Side-chain changes in a minibinder against PTS sugar transporter subunit IIA

The target was PTS sugar transporter subunit IIA from Verrucomicrobiaceae.

Target sequence: MTFPQLCTAAPVALDIPTATENDAITATAGLLTGWPDIVDTAGFLSAVLERQQINPPLLGNGIALPHARTPLVREVVMAILRTREPVPFGPQGSPVRLIFLYGIPPHHVSEHLATTAALARRLRDADRVRALLETTDADSFRQLLL

Starting minibinder sequence: RAKKERKQIRGYLKESREMLAATKSPRIKKALRALIKFLKQVLGFAKDPGNPLIVVRLLISLVAEYLKSLKAQ

The two are predicted to dock like this:
Amino acid sequence: MTFPQLCTAAPVALDIPTATENDAITATAGLLTGWPDIVDTAGFLSAVLERQQINPPLLGNGIALPHARTPLVREVVMAILRTREPVPFGPQGSPVRLIFLYGIPPHHVSEHLATTAALARRLRDADRVRALLETTDADSFRQLLL
Amino acid sequence: RAKKERKQIRGYLKESREMLAATKSPRIKKALRALIKFLKQVLGFAKDPGNPLIVVRLLISLVAEYLKSLKAQ
């Protein structure tokens, strides 16, 4: 699956009120409830939360990339959430507004690395990030990300 | 720029190439070739001052995770 295909398929929720890192990640994973490529949504969420304990993947400009490499997903999946207010992530309490949550099957090394690099490359652009924070609907959000 | 991170990347490149030369597994060879290609991209990323160091460090941590996984096989 290419990165543009992943973005086009991703559910996007905008301006969701969440107070904690756990709530924000839980809300983002919830967008994938019933997703055909996820064997067990609750288990997938647990795997993402466990990965956060190791080294929270933060880009440092209000963006978090919570993810898990797990057999509980059959294909790469992604969900996107914009929080209504900044939410503190990690031990430093870094303010996060944009969450790109993704799951990767254990043997998809190239796809895992390419997904993370593609997100990082697009999201270092301050003008794009500002547009993503200001857009009013999911389709516009996806087009700005492409 | 990013001297510490570039040293880490070059170290992982050396290790990955040594593992590639030593393994007979086609699956591990394929994974190591992909990892080496990625490490070269991360090195270019680290040299570019437009890329935040936190992004470079995240990518390095993913490499370390995959190398550890491959060594366990």

All structures and effects on binding described here were computed, and none was tested by experiment.

1. The starting design served as the template, meaning the best design so far. The first round made two loop mutations, D48W and N51E, where D48 had formed a salt bridge and N51 a hydrogen bond with target R124. The predicted result was no net effect on binding. W48 found no steady partner and E51 only grazed the arginine, while binder F38 gained contact with target A117. The two original polar links therefore appeared dispensable in this setting. Neither mutation was kept.

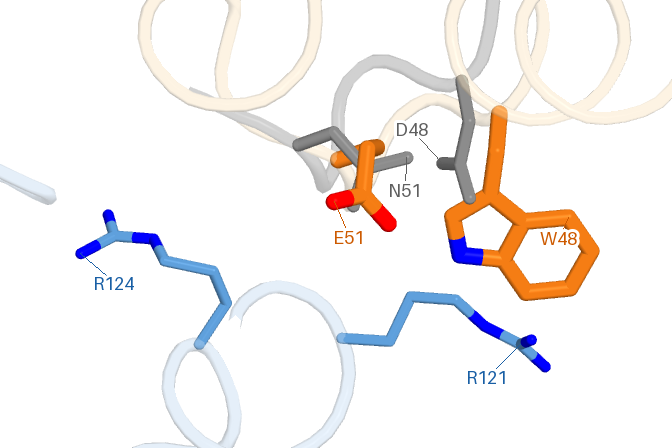
D48W and N51E near target R121 and R124, with old side chains in gray, new ones in orange and target residues in blue. Only one of the repeated predictions is pictured each time, with dashes for its possible hydrogen bonds; the discussion ignores those that don't recur across predictions.

2. This round paired G50Y in the loop with L59D in helix 3. Binder G50 had lightly touched target R124, and binder L59 had rested against target T116. In the prediction, the pair seemed to hurt binding, and the template stayed. The mutant could not be placed reliably on the target. Burying a charge where a leucine had been may have been costly, but so may replacing a flexible loop glycine.

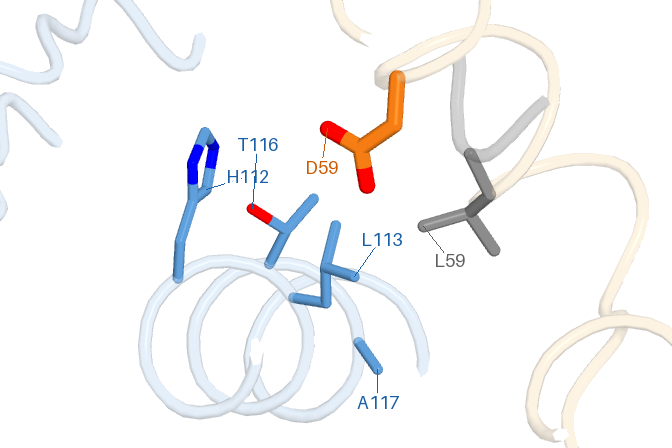
L59D with target H112, L113, T116 and A117.

3. F45Y changed a helix 2 residue at the fringe of target R121, and N51Y replaced the asparagine that hydrogen-bonded to target R124. The mutant was expected to bind about as well as the template. Y45 kept the same marginal contact, and Y51 made no lasting one. As in round 1, the hydrogen bond from position 51 seemed to be worth little. Neither tyrosine was carried forward.

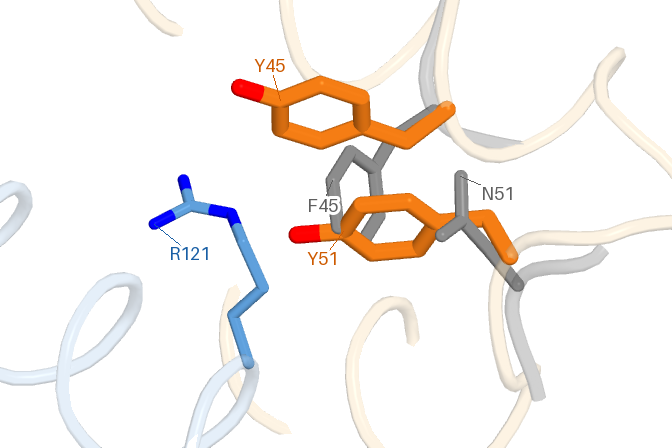
F45Y and N51Y near target R121, with the old binder superimposed on the new pose.

4. The binder was changed by L35W, at a helix 2 leucine that had only brushed target L113. Modeled binding was impaired, and the mutation was dropped. No dependable pose emerged, so contacts could not explain the loss. One possibility was that the bulky indole did not fit the available space and disturbed the binder's helices or their approach to the target.

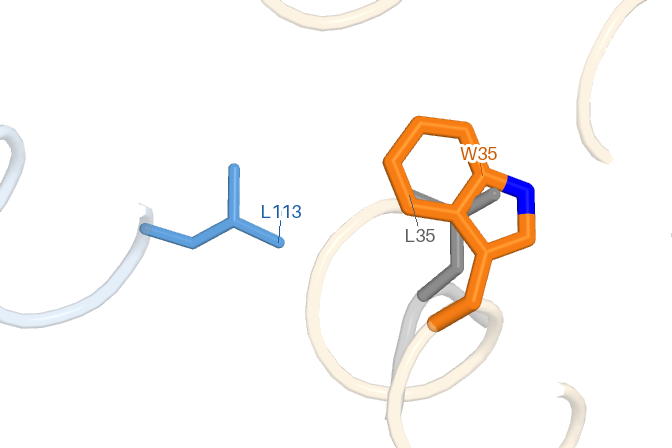
L35W beside target L113, with the mutant superimposed on the template's pose.

5. F38W in helix 2 came with E65Y in helix 3. F38 had lain against target L113, while E65 had just reached target R51 and R69. Together the mutations appeared to harm predicted binding, and both were set aside. The bound arrangement was uncertain. Tryptophan may have been too large for the site, or the loss of a negative charge near two arginines may have mattered.

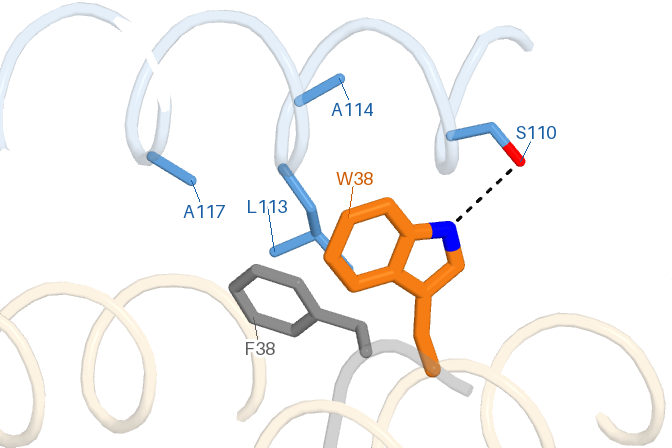
F38W with target S110, L113, A114 and A117.

6. L62S replaced a helix 3 leucine that had nestled among target H112, L113 and T116. The mutant was predicted to bind less avidly than the template, which was retained. Although no trustworthy pose was available, the chemistry suggested a reason: a small, polar serine could not cover the surface that leucine had buried.

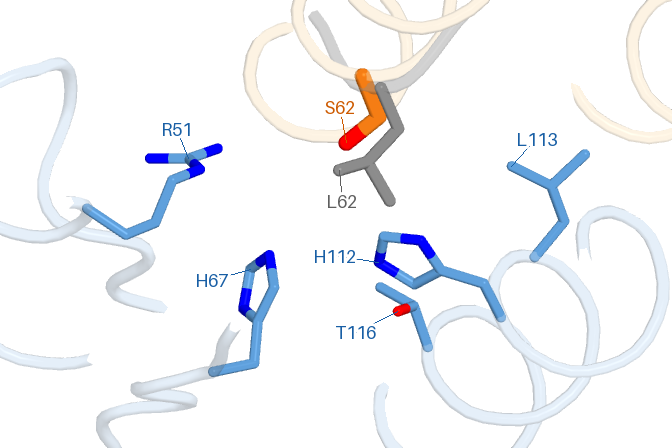
L62S with target R51, H67, H112, L113 and T116, the mutant overlaid on the template's pose.

7. Two helix 3 mutations, I54F and E65Y, were combined. I54 had contacted target L59, and E65 had sat at the edge of target R51 and R69. The computed verdict was that the pair seemed to weaken binding, so neither was adopted. The model did not settle on a binding mode. E65Y was shared with round 5 and was a plausible culprit, but each time it accompanied an enlarged hydrophobic residue that could equally have been responsible.

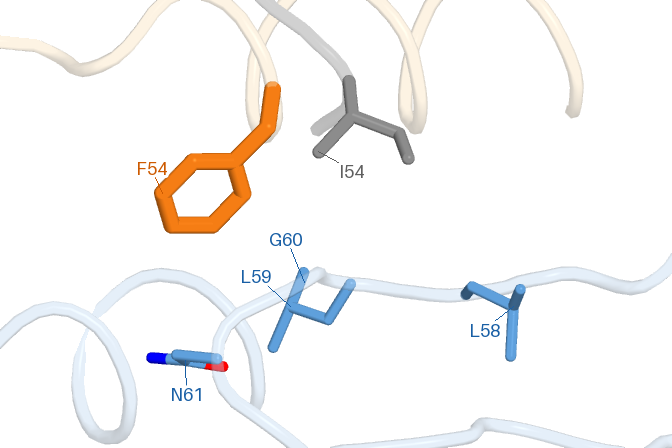
I54F beside target L58, L59, G60 and N61.

8. L59V shortened the binder leucine lying on target T116, and Y66H replaced the helix 3 tyrosine lying against target R69 and V109. This mutant was expected to hold the target less tightly than the template and was not kept. Its placement was unreliable. Both new side chains were smaller, so lost packing was a reasonable guess, though it could not be assigned to either position.

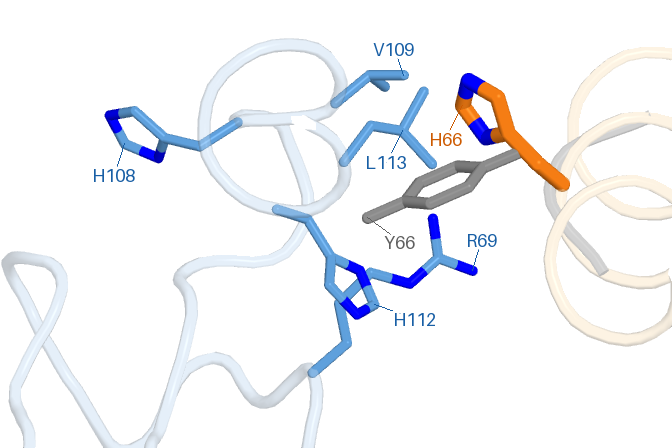
Y66H with target R69, H108, V109, H112 and L113, the mutant overlaid on the template's pose.

9. E65Q and Y66N put amides at neighboring binder positions, removing the charge near target R51 and R69 and the ring against target R69 and V109. The prediction was for less avid binding than the template's, and the template stood. New contacts could not be read with confidence. Asparagine was probably too short and polar to stand in for tyrosine, and neutralizing the glutamate may have added to the cost.

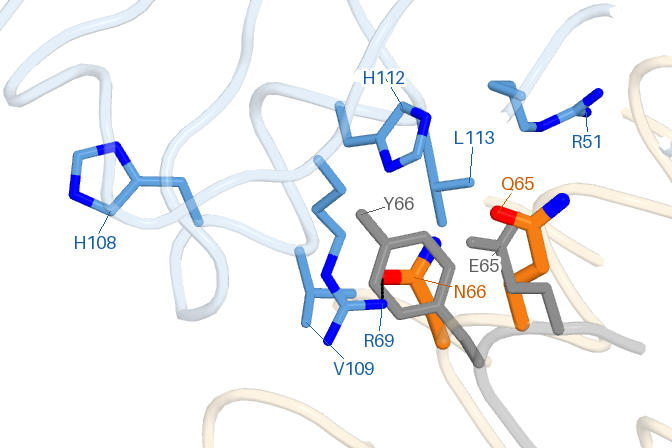
E65Q and Y66N with target R51, R69, H108, V109, H112 and L113.

10. The same two positions received E65I and Y66F, making the residue near the target arginines nonpolar and removing the hydroxyl from the ring on target R69 and V109. What followed was a decline in predicted binding, again without a reliable pose, and both mutations were discarded. Keeping an aromatic ring at 66 was thus not sufficient in this pair. The hydroxyl, the neighboring charge or both may have been useful.

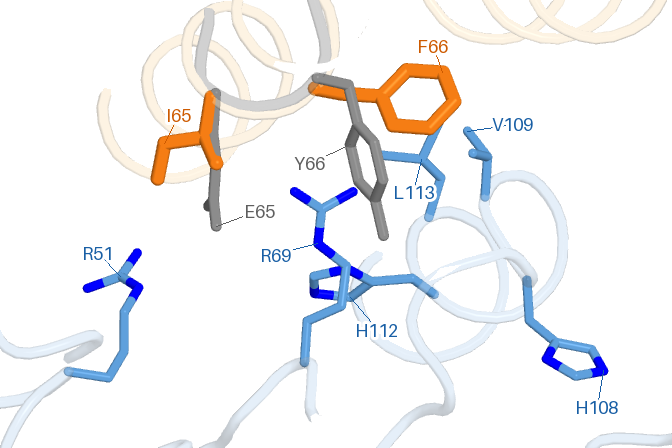
E65I and Y66F with target R51, R69, V109 and H112, the mutant superimposed on the template's pose.

11. Y66Q alone exchanged the ring that met target R69 and V109 for a flexible amide. It seemed to hurt binding in the model, and tyrosine was retained. The mutant had no well-defined position on the target. Because binder E65 was unchanged, this round pointed to a contribution from the tyrosine itself, consistent with the losses in rounds 8 to 10.

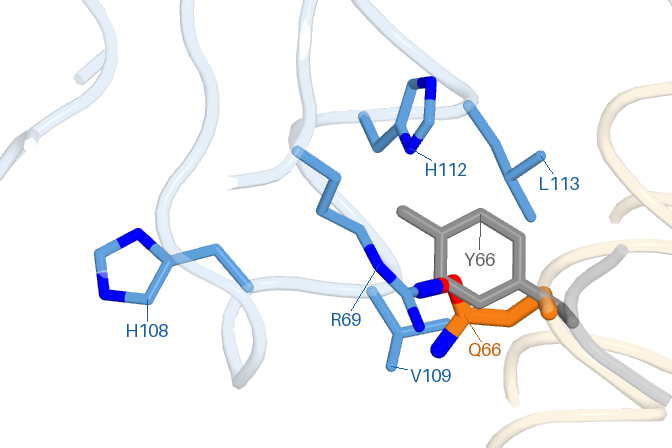
Y66Q with target R69, H108, V109, H112 and L113.

12. A34Y enlarged a helix 2 residue that had scarcely reached target S110, and V55A trimmed a helix 3 residue that had rested on target A120. The mutant was predicted to bind far more avidly than the template. Y34 hydrogen-bonded to the backbone of target S110 and lay against target S110 and L113, whereas A55 only skimmed target L59 and A120. Elsewhere, binder F38 gained contact with target A117, binder F45 with target A120, and binder I54 with target L58. The tyrosine plausibly anchored helix 2, and the smaller alanine may have let the binder settle closer, but neither was tested alone. The double mutant became the template.

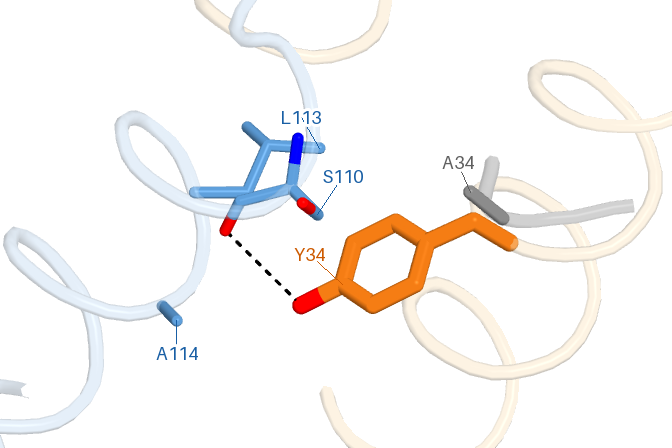
A34Y with target S110, L113 and A114.

13. The binder loop was changed by N51M, where asparagine had both hydrogen-bonded to target R124 and leaned against it. Predicted binding was enhanced. M51 lay across target A120 and R124, binder A55 closed onto target L59, and binder F45 lost its packing against target A120. A long, flexible, nonpolar side chain probably suited the alanine methyl group and the aliphatic stem of the arginine. Charged glutamate and rigid tyrosine had brought no such gain, though they were tested in pairs on the earlier template. N51M was carried forward.

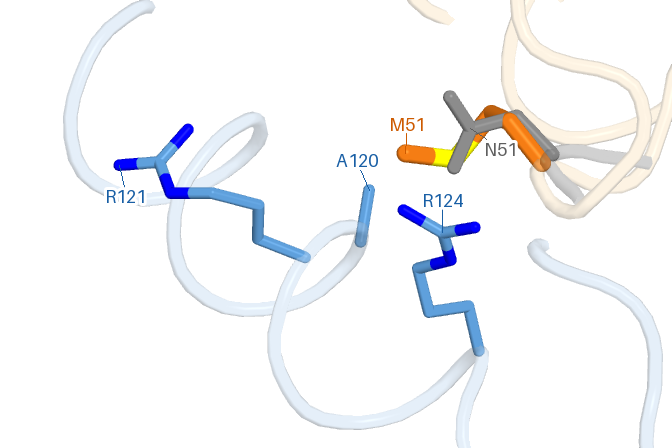
N51M with target A120, R121 and R124.

14. L62S was made again, now on the updated template, where the leucine still sat among target H112, L113 and T116. The mutation seemed to hurt predicted binding severely. S62 made only glancing contact with those three residues. In addition, binder M51 lost its packing against target A120, as did binder A55 against target L59. These distant losses suggested that the leucine helped seat the whole binder, and it stayed in the template.

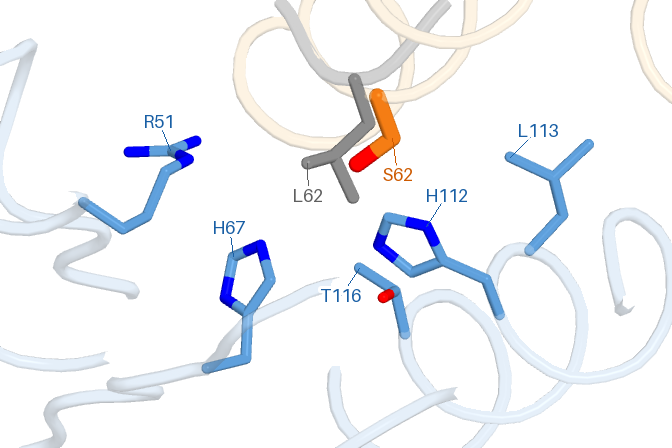
L62S with target R51, H67, H112, L113 and T116.

15. F38I and M51I introduced isoleucine where F38 had spanned target L113 and A117 and M51 had spanned target A120 and R124. The mutant was expected to bind far less avidly than the template and was not adopted. I38 reached only target L113, and I51 only target R124. Binder Y34 also lost its packing against target L113, while binder Y66 lost its packing against target R69 and a hydrogen bond to target H112. Isoleucine branches close to the backbone and probably lacked the reach of either original residue, although the two effects were not separated.

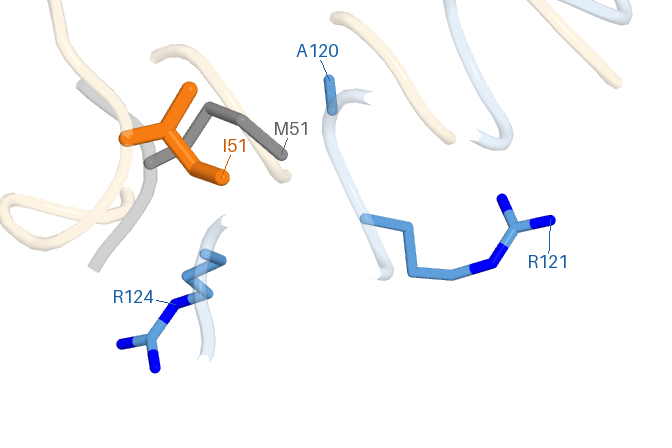
M51I with target A120, R121 and R124.

16. The binder received L35I in helix 2 and L58F in helix 3. Its L35 had made faint contact with target V109 and L113, and its L58 had pressed against target P57 and T116. An improvement in modeled binding followed. I35 remained peripheral, while F58 kept target P57 and exchanged target T116 for target L65 and H67. Binder Q41 gained a hydrogen bond to target R121, and binder P52 met target G60. Packing was lost between binder Y34 and target L113, binder M51 and target A120, and binder I54 and target L59. The ring's reach onto the target's strand residues was the likelier source of the gain, but a contribution from I35 could not be excluded. Both mutations entered the template.

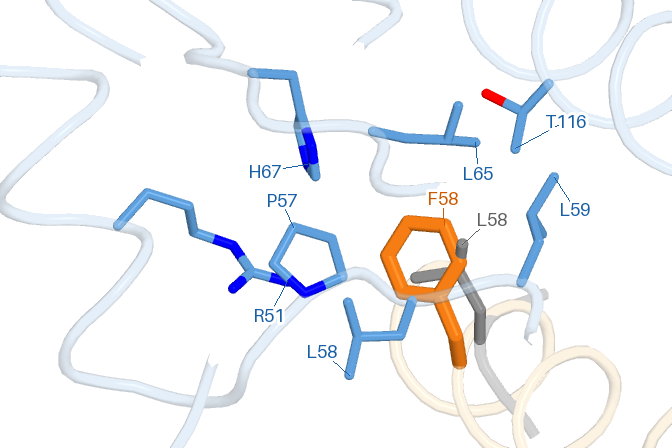
Binder mutation L58F with target P57, L65, H67, T116 and nearby residues.

17. I54V removed one carbon from the helix 3 residue that lay against target L58. It seemed not to matter for predicted binding. V54 kept the same contact, suggesting that a modest branched side chain was enough beside this target loop. The template kept isoleucine.

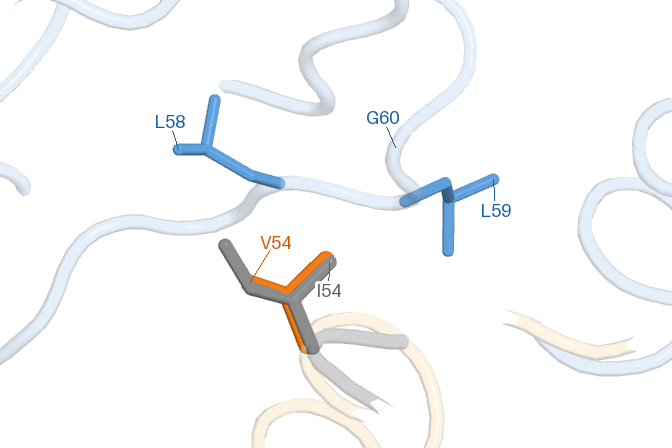
I54V with target L58, L59 and G60.

18. F38L replaced the helix 2 ring that bridged target L113 and A117. The mutant was predicted to bind much less avidly than the template and was rejected. L38 held on to target L113 but no longer packed against target A117. New packing of binder D48 against target R124 and binder F58 against target T116 did not compensate. Like isoleucine in round 15, leucine appeared too short to span successive turns of the target helix, and here the effect belonged to a single mutation.

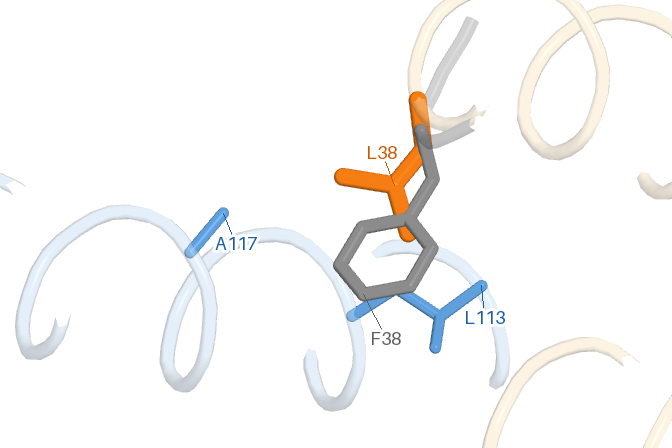
F38L with target L113 and A117.

The best design overall was the one from round 16, carrying A34Y, L35I, N51M, V55A and L58F. Its predicted binding ranked far above that of the starting design, and its interface was modeled with confidence.

Final sequence: RAKKERKQIRGYLKESREMLAATKSPRIKKALRYIIKFLKQVLGFAKDPGMPLIAVRFLISLVAEYLKSLKAQ

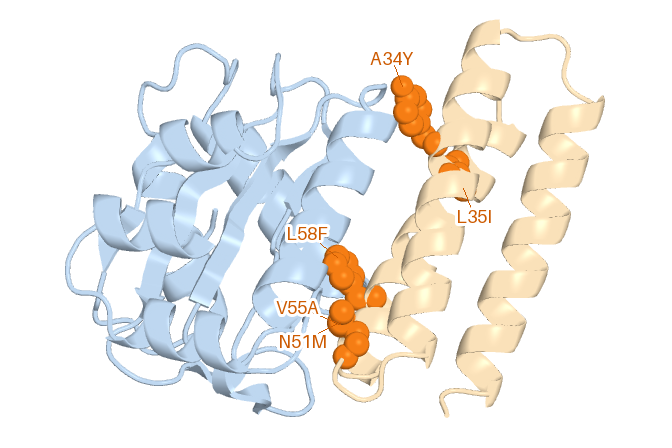
The whole final complex, with the target in pale blue, the binder in pale orange and side chains that differ from the start as orange spheres.

The predictions favored a binder that covered the target helix from V109 to A117 with large hydrophobic and aromatic side chains. The clearest requirements, each supported by a single mutation, were phenylalanine at binder position 38 across target L113 and A117, leucine at 62 against target H112 and T116, and tyrosine at 66. In the final model, that tyrosine lay among target R69, V109, H112 and L113 and hydrogen-bonded to the histidine.

Around this core, the predictions favored methionine at binder position 51 beside target R124. They also favored tyrosine at 34 against target S110 together with alanine at 55, and phenylalanine at 58 against target P57, L65 and H67 together with isoleucine at 35. Binder L59 on target T116 and binder E65, which ended in a salt bridge with target R51, looked worth keeping, although they were changed only in pairs. The rim was more tolerant, accepting valine at binder position 54 and paired changes involving 45 and 48.

The changes to avoid, by these predictions, were a shorter aliphatic residue at binder position 38, a small polar one at 62, loss of the tyrosine at 66, and tryptophan at 35. Tryptophan at 38, phenylalanine at 54, isoleucine at 51 and aspartate at 59 were also suspect, on the weaker evidence of double mutants.